Antibody Fv design against the MazG-like nucleotide pyrophosphohydrolase of Fromanvirus

The surface covered by this antibody Fv lay mainly on the C-terminal helix and tail of the MazG-like nucleotide pyrophosphohydrolase from Fromanvirus, with a neighbouring loop at its edge. All structures and binding effects described here were predicted by computation, and none was measured.

Target sequence: MPEYPANLPIKTLEDIERYAAEADRSNINVLDPTACNNNRARWSAAALHTYAKTVGAEDVEQAISDMLGDLLHLCDAAKLDFSELYDQGRWHYAAELGGE

Starting design: VH: QVQLVQSGAEVKKPGASVKVSCKASGYTVTNAFVHWVRQAPGQGLEWMGTILTDAGLANYAQKFQGRVSMTRDTSTSTVYMELSSLRYEDTAVYYCARKDVPPPRGSDSDYDRSAVYWGQGTLVTVSS VL: QSVLTQPASVSGSPGQSITISCTGTSSDIGGFGYLSWYQQHPGKAPKLMIYEVSKRASGVSSRFSGSKSGNTASLTISGLQAEDEADYYCFSLDVNYKSVFGGGTKLTVL

Predicted structure:
Amino acid sequence: MPEYPANLPIKTLEDIERYAAEADRSNINVLDPTACNNNRARWSAAALHTYAKTVGAEDVEQAISDMLGDLLHLCDAAKLDFSELYDQGRWHYAAELGGE
Amino acid sequence: QVQLVQSGAEVKKPGASVKVSCKASGYTVTNAFVHWVRQAPGQGLEWMGTILTDAGLANYAQKFQGRVSMTRDTSTSTVYMELSSLRYEDTAVYYCARKDVPPPRGSDSDYDRSAVYWGQGTLVTVSS
Amino acid sequence: QSVLTQPASVSGSPGQSITISCTGTSSDIGGFGYLSWYQQHPGKAPKLMIYEVSKRASGVSSRFSGSKSGNTASLTISGLQAEDEADYYCFSLDVNYKSVFGGGTKLTVL
Repeated sequence: MPEYPANLPIKTLEDIERYAAEADRSNINVLDPTACNNNRARWSAAALHTYAKTVGAEDVEQAISDMLGDLLHLCDAAKLDFSELYDQGRWHYAAELGGE
Repeated sequence: QVQLVQSGAEVKKPGASVKVSCKASGYTVTNAFVHWVRQAPGQGLEWMGTILTDAGLANYAQKFQGRVSMTRDTSTSTVYMELSSLRYEDTAVYYCARKDVPPPRGSDSDYDRSAVYWGQGTLVTVSS
Repeated sequence: QSVLTQPASVSGSPGQSITISCTGTSSDIGGFGYLSWYQQHPGKAPKLMIYEVSKRASGVSSRFSGSKSGNTASLTISGLQAEDEADYYCFSLDVNYKSVFGGGTKLTVL
């Protein structure tokens, strides 16, 4: 079950801005994993758009790559283990996909 | 159909370790949450921990933290649970239970969100 | 680690309806939509009956239903039959993605 439209491209900063603005904040059924996961994606799109404008990234792929690198720097500054945090993220993602 | 086959019964002395295996056979999705659940004689079900097989990440019940290790061998579709410093109260039937994780982009026409597969159970007896 | 509380036993007569409760904190009960109910007959592995609070597992009779109100989940079995005599466990995730079983409820059909 794909959580996002497989054929909806999100490549430009205009694309992520539009995607984030389409957030459905009303009547979210907490027992509907797809709706919840769509919201999670839109929340990250909103954050990525703000970041991409700050650093001057030209498209979504560059913005994501740049943000991942900058998160490593932030983890260094905050004395956090990025690898451990990424592993926690992978667990949560897998659980959210399967309803576990 | 997916089947989970666990290793055979074991008798151990207090202070020893035991390693129980759980092998998936049949057609399976490669990534799964595999739970380890035990049941002492006449008692209820007790969750020990869970391993996410693709990443090899494990999450343990606090009661067992420091005594339990969960690992996997992706080439044989097998997960392992090792419990160390065994005590008499560790005598129980140990079950593995598997729930597949759907792929992020694939069709989920074959994915049954209610599908949970259980192994046959492995009796571990701790006696002197 | 979180605790889910169930009554130790419940009983009912054939044809009646019964409800088994499972109580915890809101963080333990359906907070992520991941509350399940398992049935276990003596000497057998547990069988999933209800997943995601209220959804019946494949092949499970419509006599079984699940619900939640506040921090209490309920399994309701209508039209009780002798074969329903078993132990029943609720199962959920807490906020740290750690799982927990309720203590179990023995259902006797009289």

Residues are numbered sequentially along each chain. Binder residues carry a VH or VL label, and unlabelled residues belong to the target.

At the start, VH F33, VH T50, VH L52, VH L57, VH N59 and VL Y97 surrounded W91 on the helix. In CDR-H3, VH V101 and VH P102 covered L97, while VH K99 and VH R113 hydrogen-bonded to the backbone of G98 and L97, respectively. The terminal E100 formed a salt bridge with VH K99 and a hydrogen bond with VH H35, and lay against VL Y34 and VL L93. This was the first working design.

1. VH F33->Y / VH N59->Q / VH Y111->D / VL K55->Q was predicted to impair binding severely. VH F33 had rested against W91, A94, A95 and E100, and VH N59 against W91, while the other two positions were peripheral. A hydroxyl added to so central a ring may be hard to accommodate, but the variant could not be placed reliably and no swap was isolated.

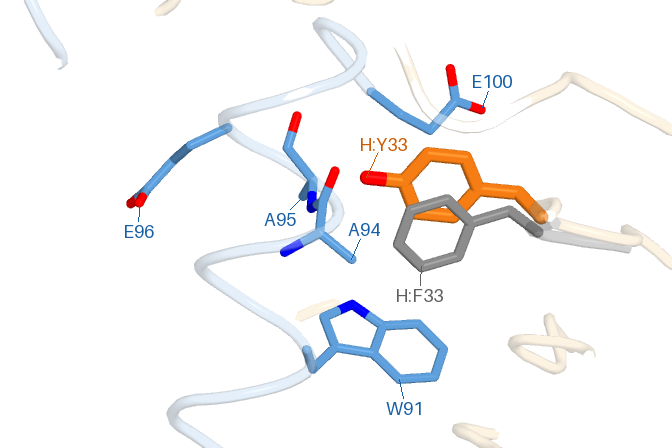
VH F33->Y near target W91, A94, A95 and E100, with the variant laid onto the earlier pose; in the close-ups the old side chain is gray, the new one orange and target residues blue. Each close-up shows one of several predicted models, with close polar atoms joined by dashes; only those that persist from model to model count as bonds in the text.

2. With VH D108->P / VH Y111->D / VH R113->G / VL Y97->G, predicted affinity fell. The glycines removed the arginine that bonded to the L97 backbone and the ring that covered W91, H92 and A95. Either loss could have mattered more than the two marginal positions, although the new binding geometry was uncertain.

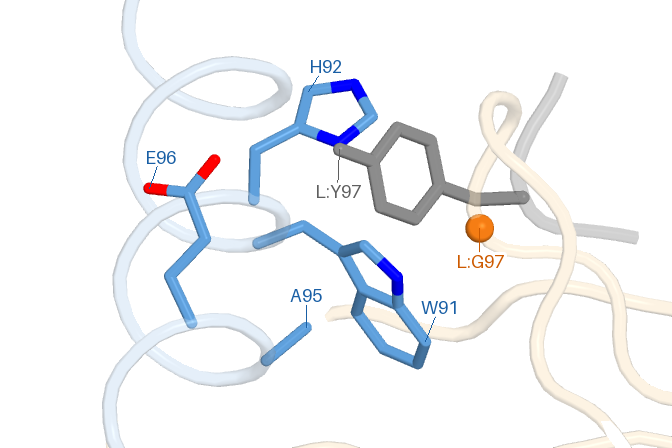
VL Y97->G beside target W91, H92, A95 and E96.

3. VH L52->F / VL Y34->E / VL Y97->F ranked far lower, and no dependable complex emerged. VL Y34 had lain against G99 and E100, so a glutamate there would probably face repulsion from the acidic tail. The bulkier VH F52 may also have crowded W91 and A94, whereas VL F97 lacked only a hydroxyl.

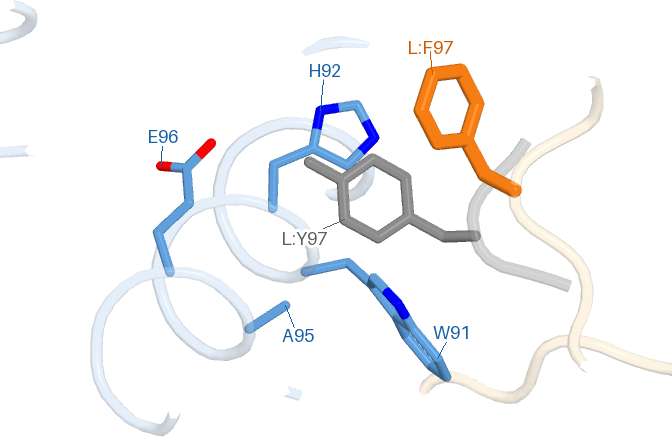
VL Y97->F near target W91, H92 and A95, with the variant laid onto the earlier pose.

4. VH D108->M / VL S54->V / VL F91->N left predicted binding essentially unchanged. The methionine reached L97, where the aspartate had only grazed M1, but VL V53 lost its contact with L31. Neither VL V54 nor VL N91 engaged the target. A small hydrophobic gain may have offset a small loss, and the starting design was kept.

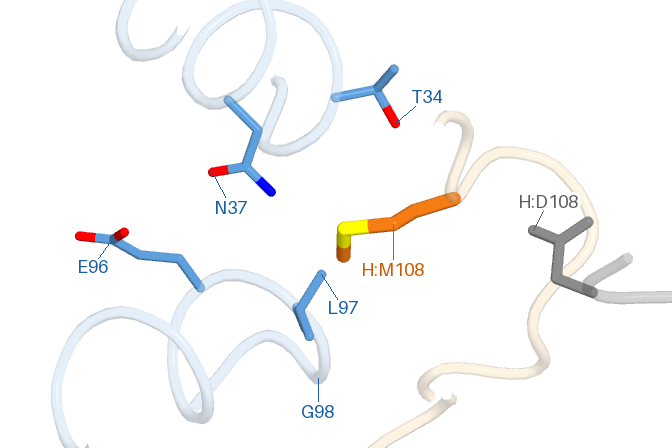
VH D108->M near target T34, N37 and L97, with the old binder laid onto the new pose.

5. VH G106->I / VL L93->P / VL N96->P was predicted to improve binding and became the working design. The contacts did not explain why. VL P93 lay against E100 as the leucine had, neither VH I106 nor VL P96 held a steady contact, and VL Y97 lost A95. Proline restricts the backbone, so the pair may have stiffened CDR-L3 in a useful shape.

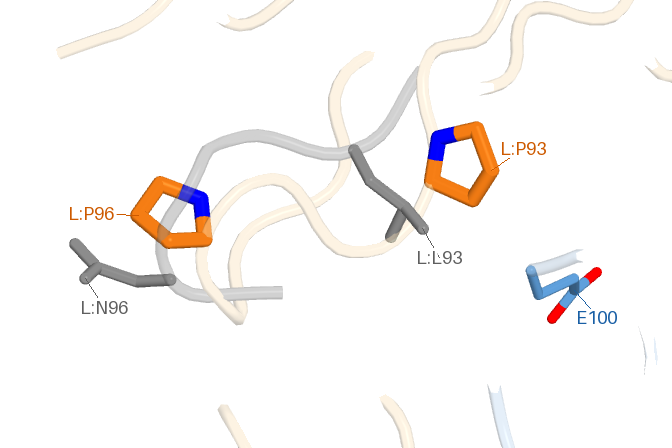
VL L93->P and VL N96->P, shown with target E100.

6. Predicted affinity dropped sharply with VH F33->Y / VH D108->M / VL S54->V, which gave no trustworthy pose. VH D108 had by now been hydrogen-bonding to T34, though close to the like-charged D32. Its swap and that of VL S54 had both been tolerated in step 4, on the earlier background. Suspicion therefore fell on the tyrosine, whose hydroxyl may not suit the nonpolar patch of W91, A94 and A95.

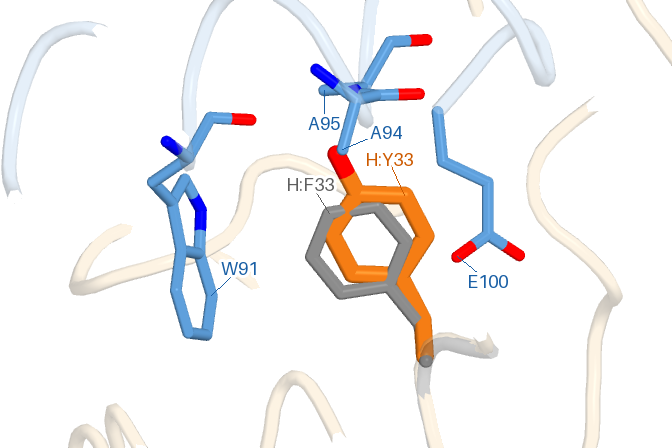
VH F33->Y against target W91, A94, A95 and E100, with the variant laid onto the earlier pose.

7. VH A58->P / VH K99->N / VL S54->G was predicted to bind much more weakly. VH K99 had bonded to the G98 backbone and lain along E100, and a short, neutral asparagine would offer neither its reach nor its charge. The other positions only brushed W91 and L31, but proline and glycine could have disturbed their loops. The variant's placement was unresolved.

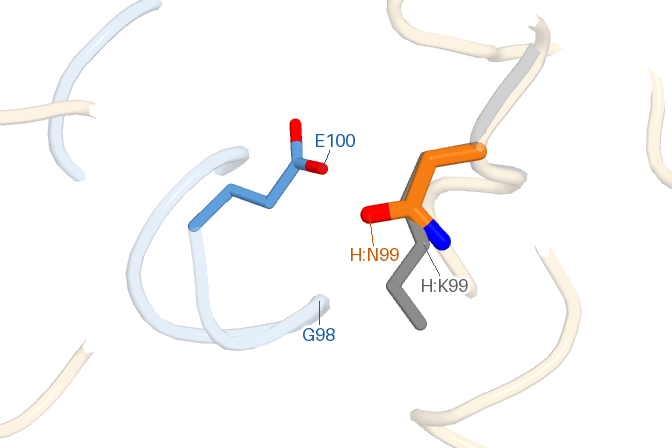
VH K99->N near target G98 and E100, with the variant laid onto the earlier pose.

8. VL G31->L / VL E52->I / VL Y97->G ranked higher, and all three swaps were carried forward. VL I52 settled against L31, P33 and G99, which the glutamate had hardly reached, and a nonpolar side chain plausibly suited that patch better. VH R113 also gained contact with G98, while VL L31 stayed clear of the target. The design gave up the contacts of VL Y97 with Q88, W91 and H92, along with the hydrogen bond from VH H35 to E100. The tyrosine was thus dispensable here, which hinted that the setback in step 2 came from other swaps.

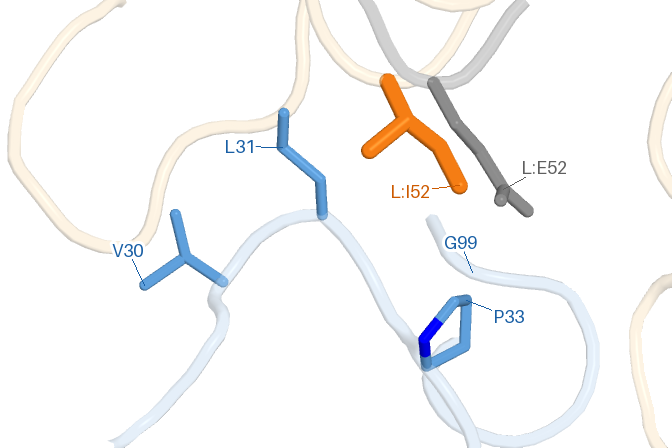
VL E52->I among target V30, L31, P33 and G99.

9. VH L52->K / VH P104->L / VL Y34->K / VL K55->H was predicted to diminish binding. The Fv adopted a different pose, in which VH K52 hydrogen-bonded to H92, VH L104 met D81, E84 and L85, and VL K34 formed a salt bridge with D87. Before, VL Y34 had covered G99 and E100 and bonded to the V30 backbone, and VL K55 had bonded to the L31 backbone. The new contacts apparently did not repay the loss of that grip on loop and tail.

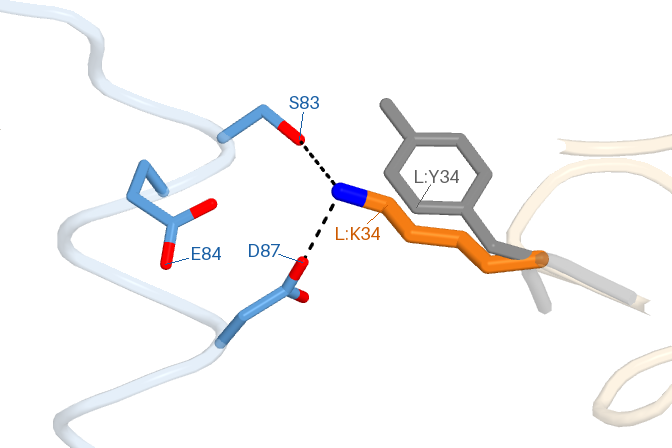
VL Y34->K near target S83, E84 and D87, with the old binder laid onto the new pose.

10. Predicted affinity rose with VH A58->T / VH R105->G / VL G33->K / VL V95->I, giving a new working design. VH G105 traded the arginine's hydrogen bond to N38 for a backbone bond to E3, perhaps because glycine let the loop approach the target's N-terminus. VL K33 lay against V30, despite the nearby positive charge of R40. VL Y34 gained a bond to the E100 backbone and VL I52 reached V30, although VH K99 drew away from E100. VH T58 and VL I95 added no evident contact, and the credit could not be divided.

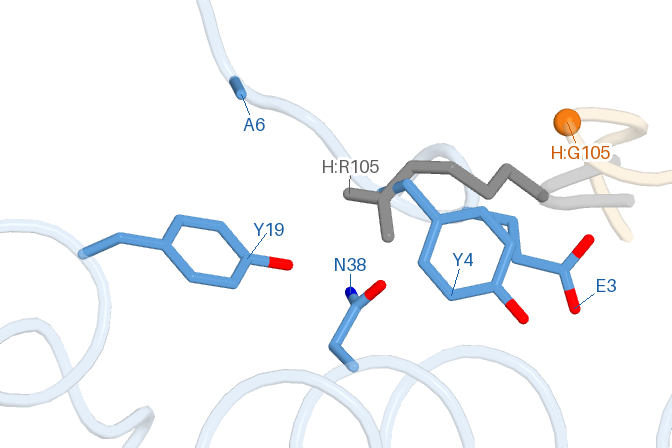
VH R105->G near target E3, Y4 and N38.

11. VH L52->P / VH L57->I / VH R113->T ranked much lower, with no credible placement on the target. Both leucines had flanked W91, and proline and a beta-branched isoleucine could have reshaped that side of the site. Threonine was probably too short to span P33 and G98 and bond to the L97 backbone as the arginine had.

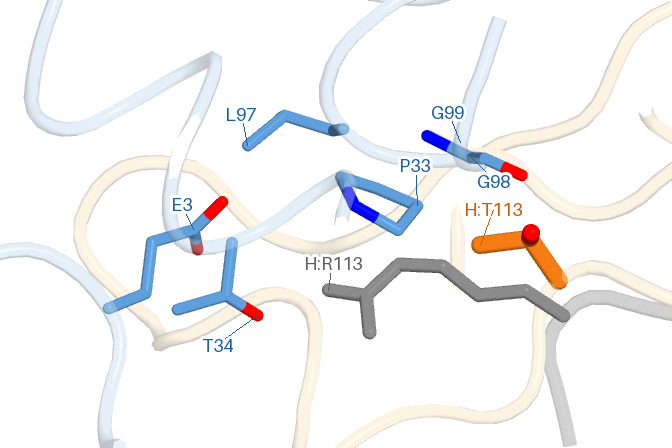
VH R113->T near target P33, L97 and G98, with the variant laid onto the earlier pose.

12. VH I51->M / VH K99->F / VL Y34->R / VL I52->L was predicted to weaken binding greatly. Phenylalanine could not replace the lysine's hydrogen bond to G98. VL Y34 had bonded to both R40 and the E100 backbone, and an arginine there would bring like charge toward R40. The other swaps were conservative, one away from the interface and one beside V30 and L31. Without a reliable pose, these explanations remained tentative.

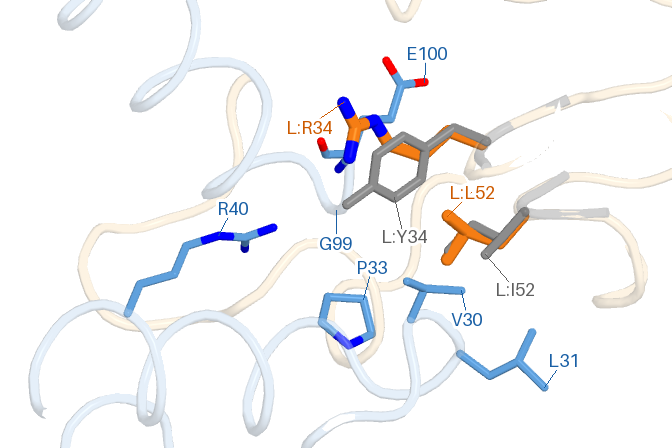
VL Y34->R and VL I52->L near target V30, L31, R40 and E100, with the variant laid onto the earlier pose.

13. A steep fall in predicted affinity followed VH T53->P / VH I106->R / VH D108->H. The old contacts offered little explanation, and no convincing new pose was found. VH T53 had no steady contact, VH I106 only skimmed E3 and T34, and the histidine should have relieved the repulsion between VH D108 and D32. The proline may have distorted CDR-H2 next to VH L52.

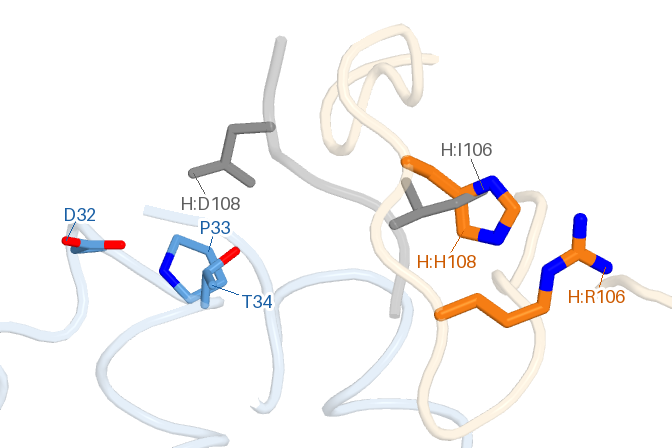
VH D108->H and VH I106->R near target D32, P33 and T34, with the variant laid onto the earlier pose.

14. VH P102->G / VH G105->V / VH R113->K was predicted to bind more weakly. VH G102 kept only a trace of the proline's contact with L97 and G98, and VH V105 lost the backbone bond to E3. VH K113 retained P33 and the bond to L97 but no longer covered G98. At the tail, VH H35 and VH K99 regained E100, while VL Y34 gave up its bond to that residue's backbone. The looser fit of CDR-H3 seemed to outweigh what was recovered.

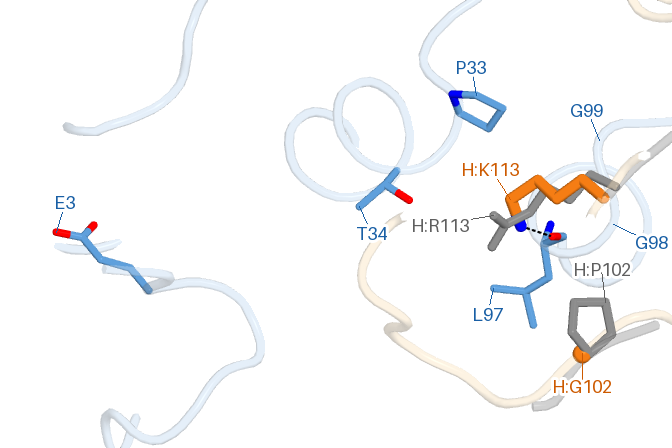
VH R113->K and VH P102->G around target P33, L97 and G98.

15. VH N59->G / VH P102->G / VH I106->D / VH R113->V was predicted to diminish binding markedly. The glycines largely let go of W91 and L97, and VH D106 made no steady contact. Unlike the lysine in step 14, VH V113 could not bond to the L97 backbone, which may partly explain the larger fall. The tail contacts rearranged as in that step, and in addition VL I52 lost V30 and VL P96 lost H92.

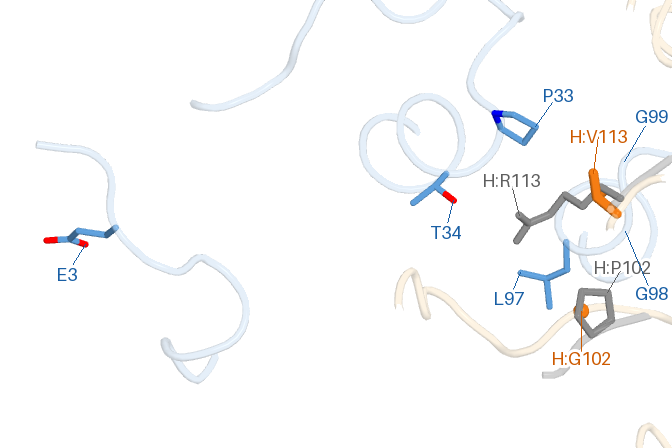
VH R113->V and VH P102->G around target P33, L97, G98 and G99.

16. VH F33->S / VH N59->P / VH S107->N / VL Y34->W ranked far below the working design and could not be positioned with confidence. Serine would leave a gap over W91, A94 and A95, and proline would alter another neighbour of W91. Tryptophan kept an aromatic ring at VL position 34, but was bulkier and lacked the hydroxyl that probably served the bonds to R40 and E100. VH S107 had only grazed P2.

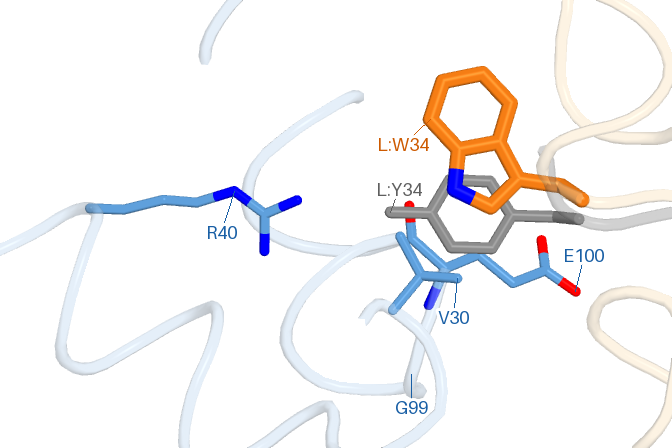
VL Y34->W near target V30, R40, G99 and E100, with the variant laid onto the earlier pose.

17. VH F33->Y / VH L57->K / VH I106->R was predicted to impair binding heavily. VH L57 had lain against D87 and W91, and any attraction between the lysine and D87 did not rescue the variant, whose pose was uncertain. VH I106 had been marginal. As in steps 1 and 6, a tyrosine facing W91, A94 and A95 accompanied a large loss, though it was never tested alone.

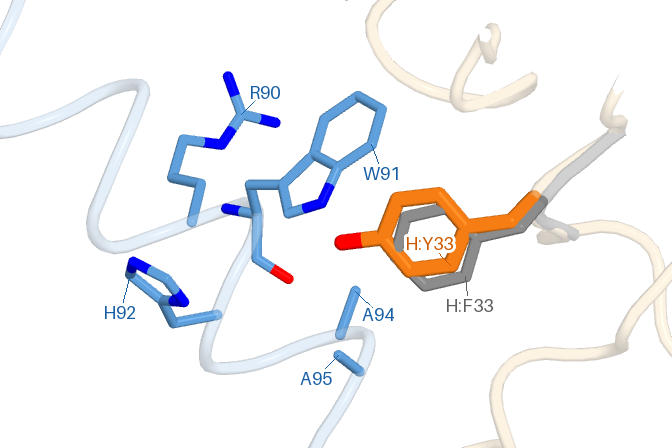
VH F33->Y near target W91, A94 and A95, with the variant laid onto the earlier pose.

The best design was that of step 10, which also carried the swaps of steps 5 and 8. It ranked far above the start, and its interface was predicted with moderate confidence.

Final design: VH: QVQLVQSGAEVKKPGASVKVSCKASGYTVTNAFVHWVRQAPGQGLEWMGTILTDAGLTNYAQKFQGRVSMTRDTSTSTVYMELSSLRYEDTAVYYCARKDVPPPGISDSDYDRSAVYWGQGTLVTVSS VL: QSVLTQPASVSGSPGQSITISCTGTSSDIGLFKYLSWYQQHPGKAPKLMIYIVSKRASGVSSRFSGSKSGNTASLTISGLQAEDEADYYCFSPDIPGKSVFGGGTKLTVL

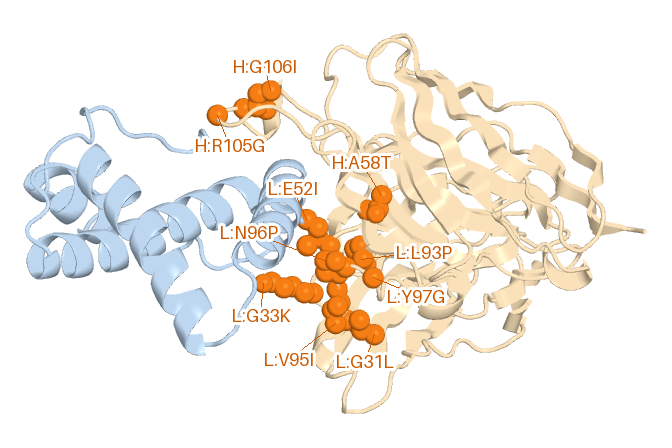
The final complex, with the target pale blue, the binder pale orange and the side chains that differ from the start as orange spheres.

Since swaps always came in groups, the preferences at single positions remained inferences. On the helix, the predictions favored a largely nonpolar cradle for W91, A94 and A95, built from VH F33, VH L52 and VH L57 with VH T50 and VH N59 alongside. Around L97 and G98 they favored the compact VH V101 and VH P102, with the long, basic VH K99 and VH R113 reaching the target backbone. At the tail they favored VL Y34, whose ring and hydroxyl suited E100 and R40. The gains came with a nonpolar VL I52 against V30 and L31, a glycine at VH position 105 beside E3, and prolines at VL positions 93 and 96.

The predictions argued against polar replacements for VH F33, against shortening or neutralizing VH K99 or VH R113, against glycine in place of VH P102, and against charged or bulkier substitutes for VL Y34. Every variant that added a proline in or beside CDR-H2 also ranked far lower.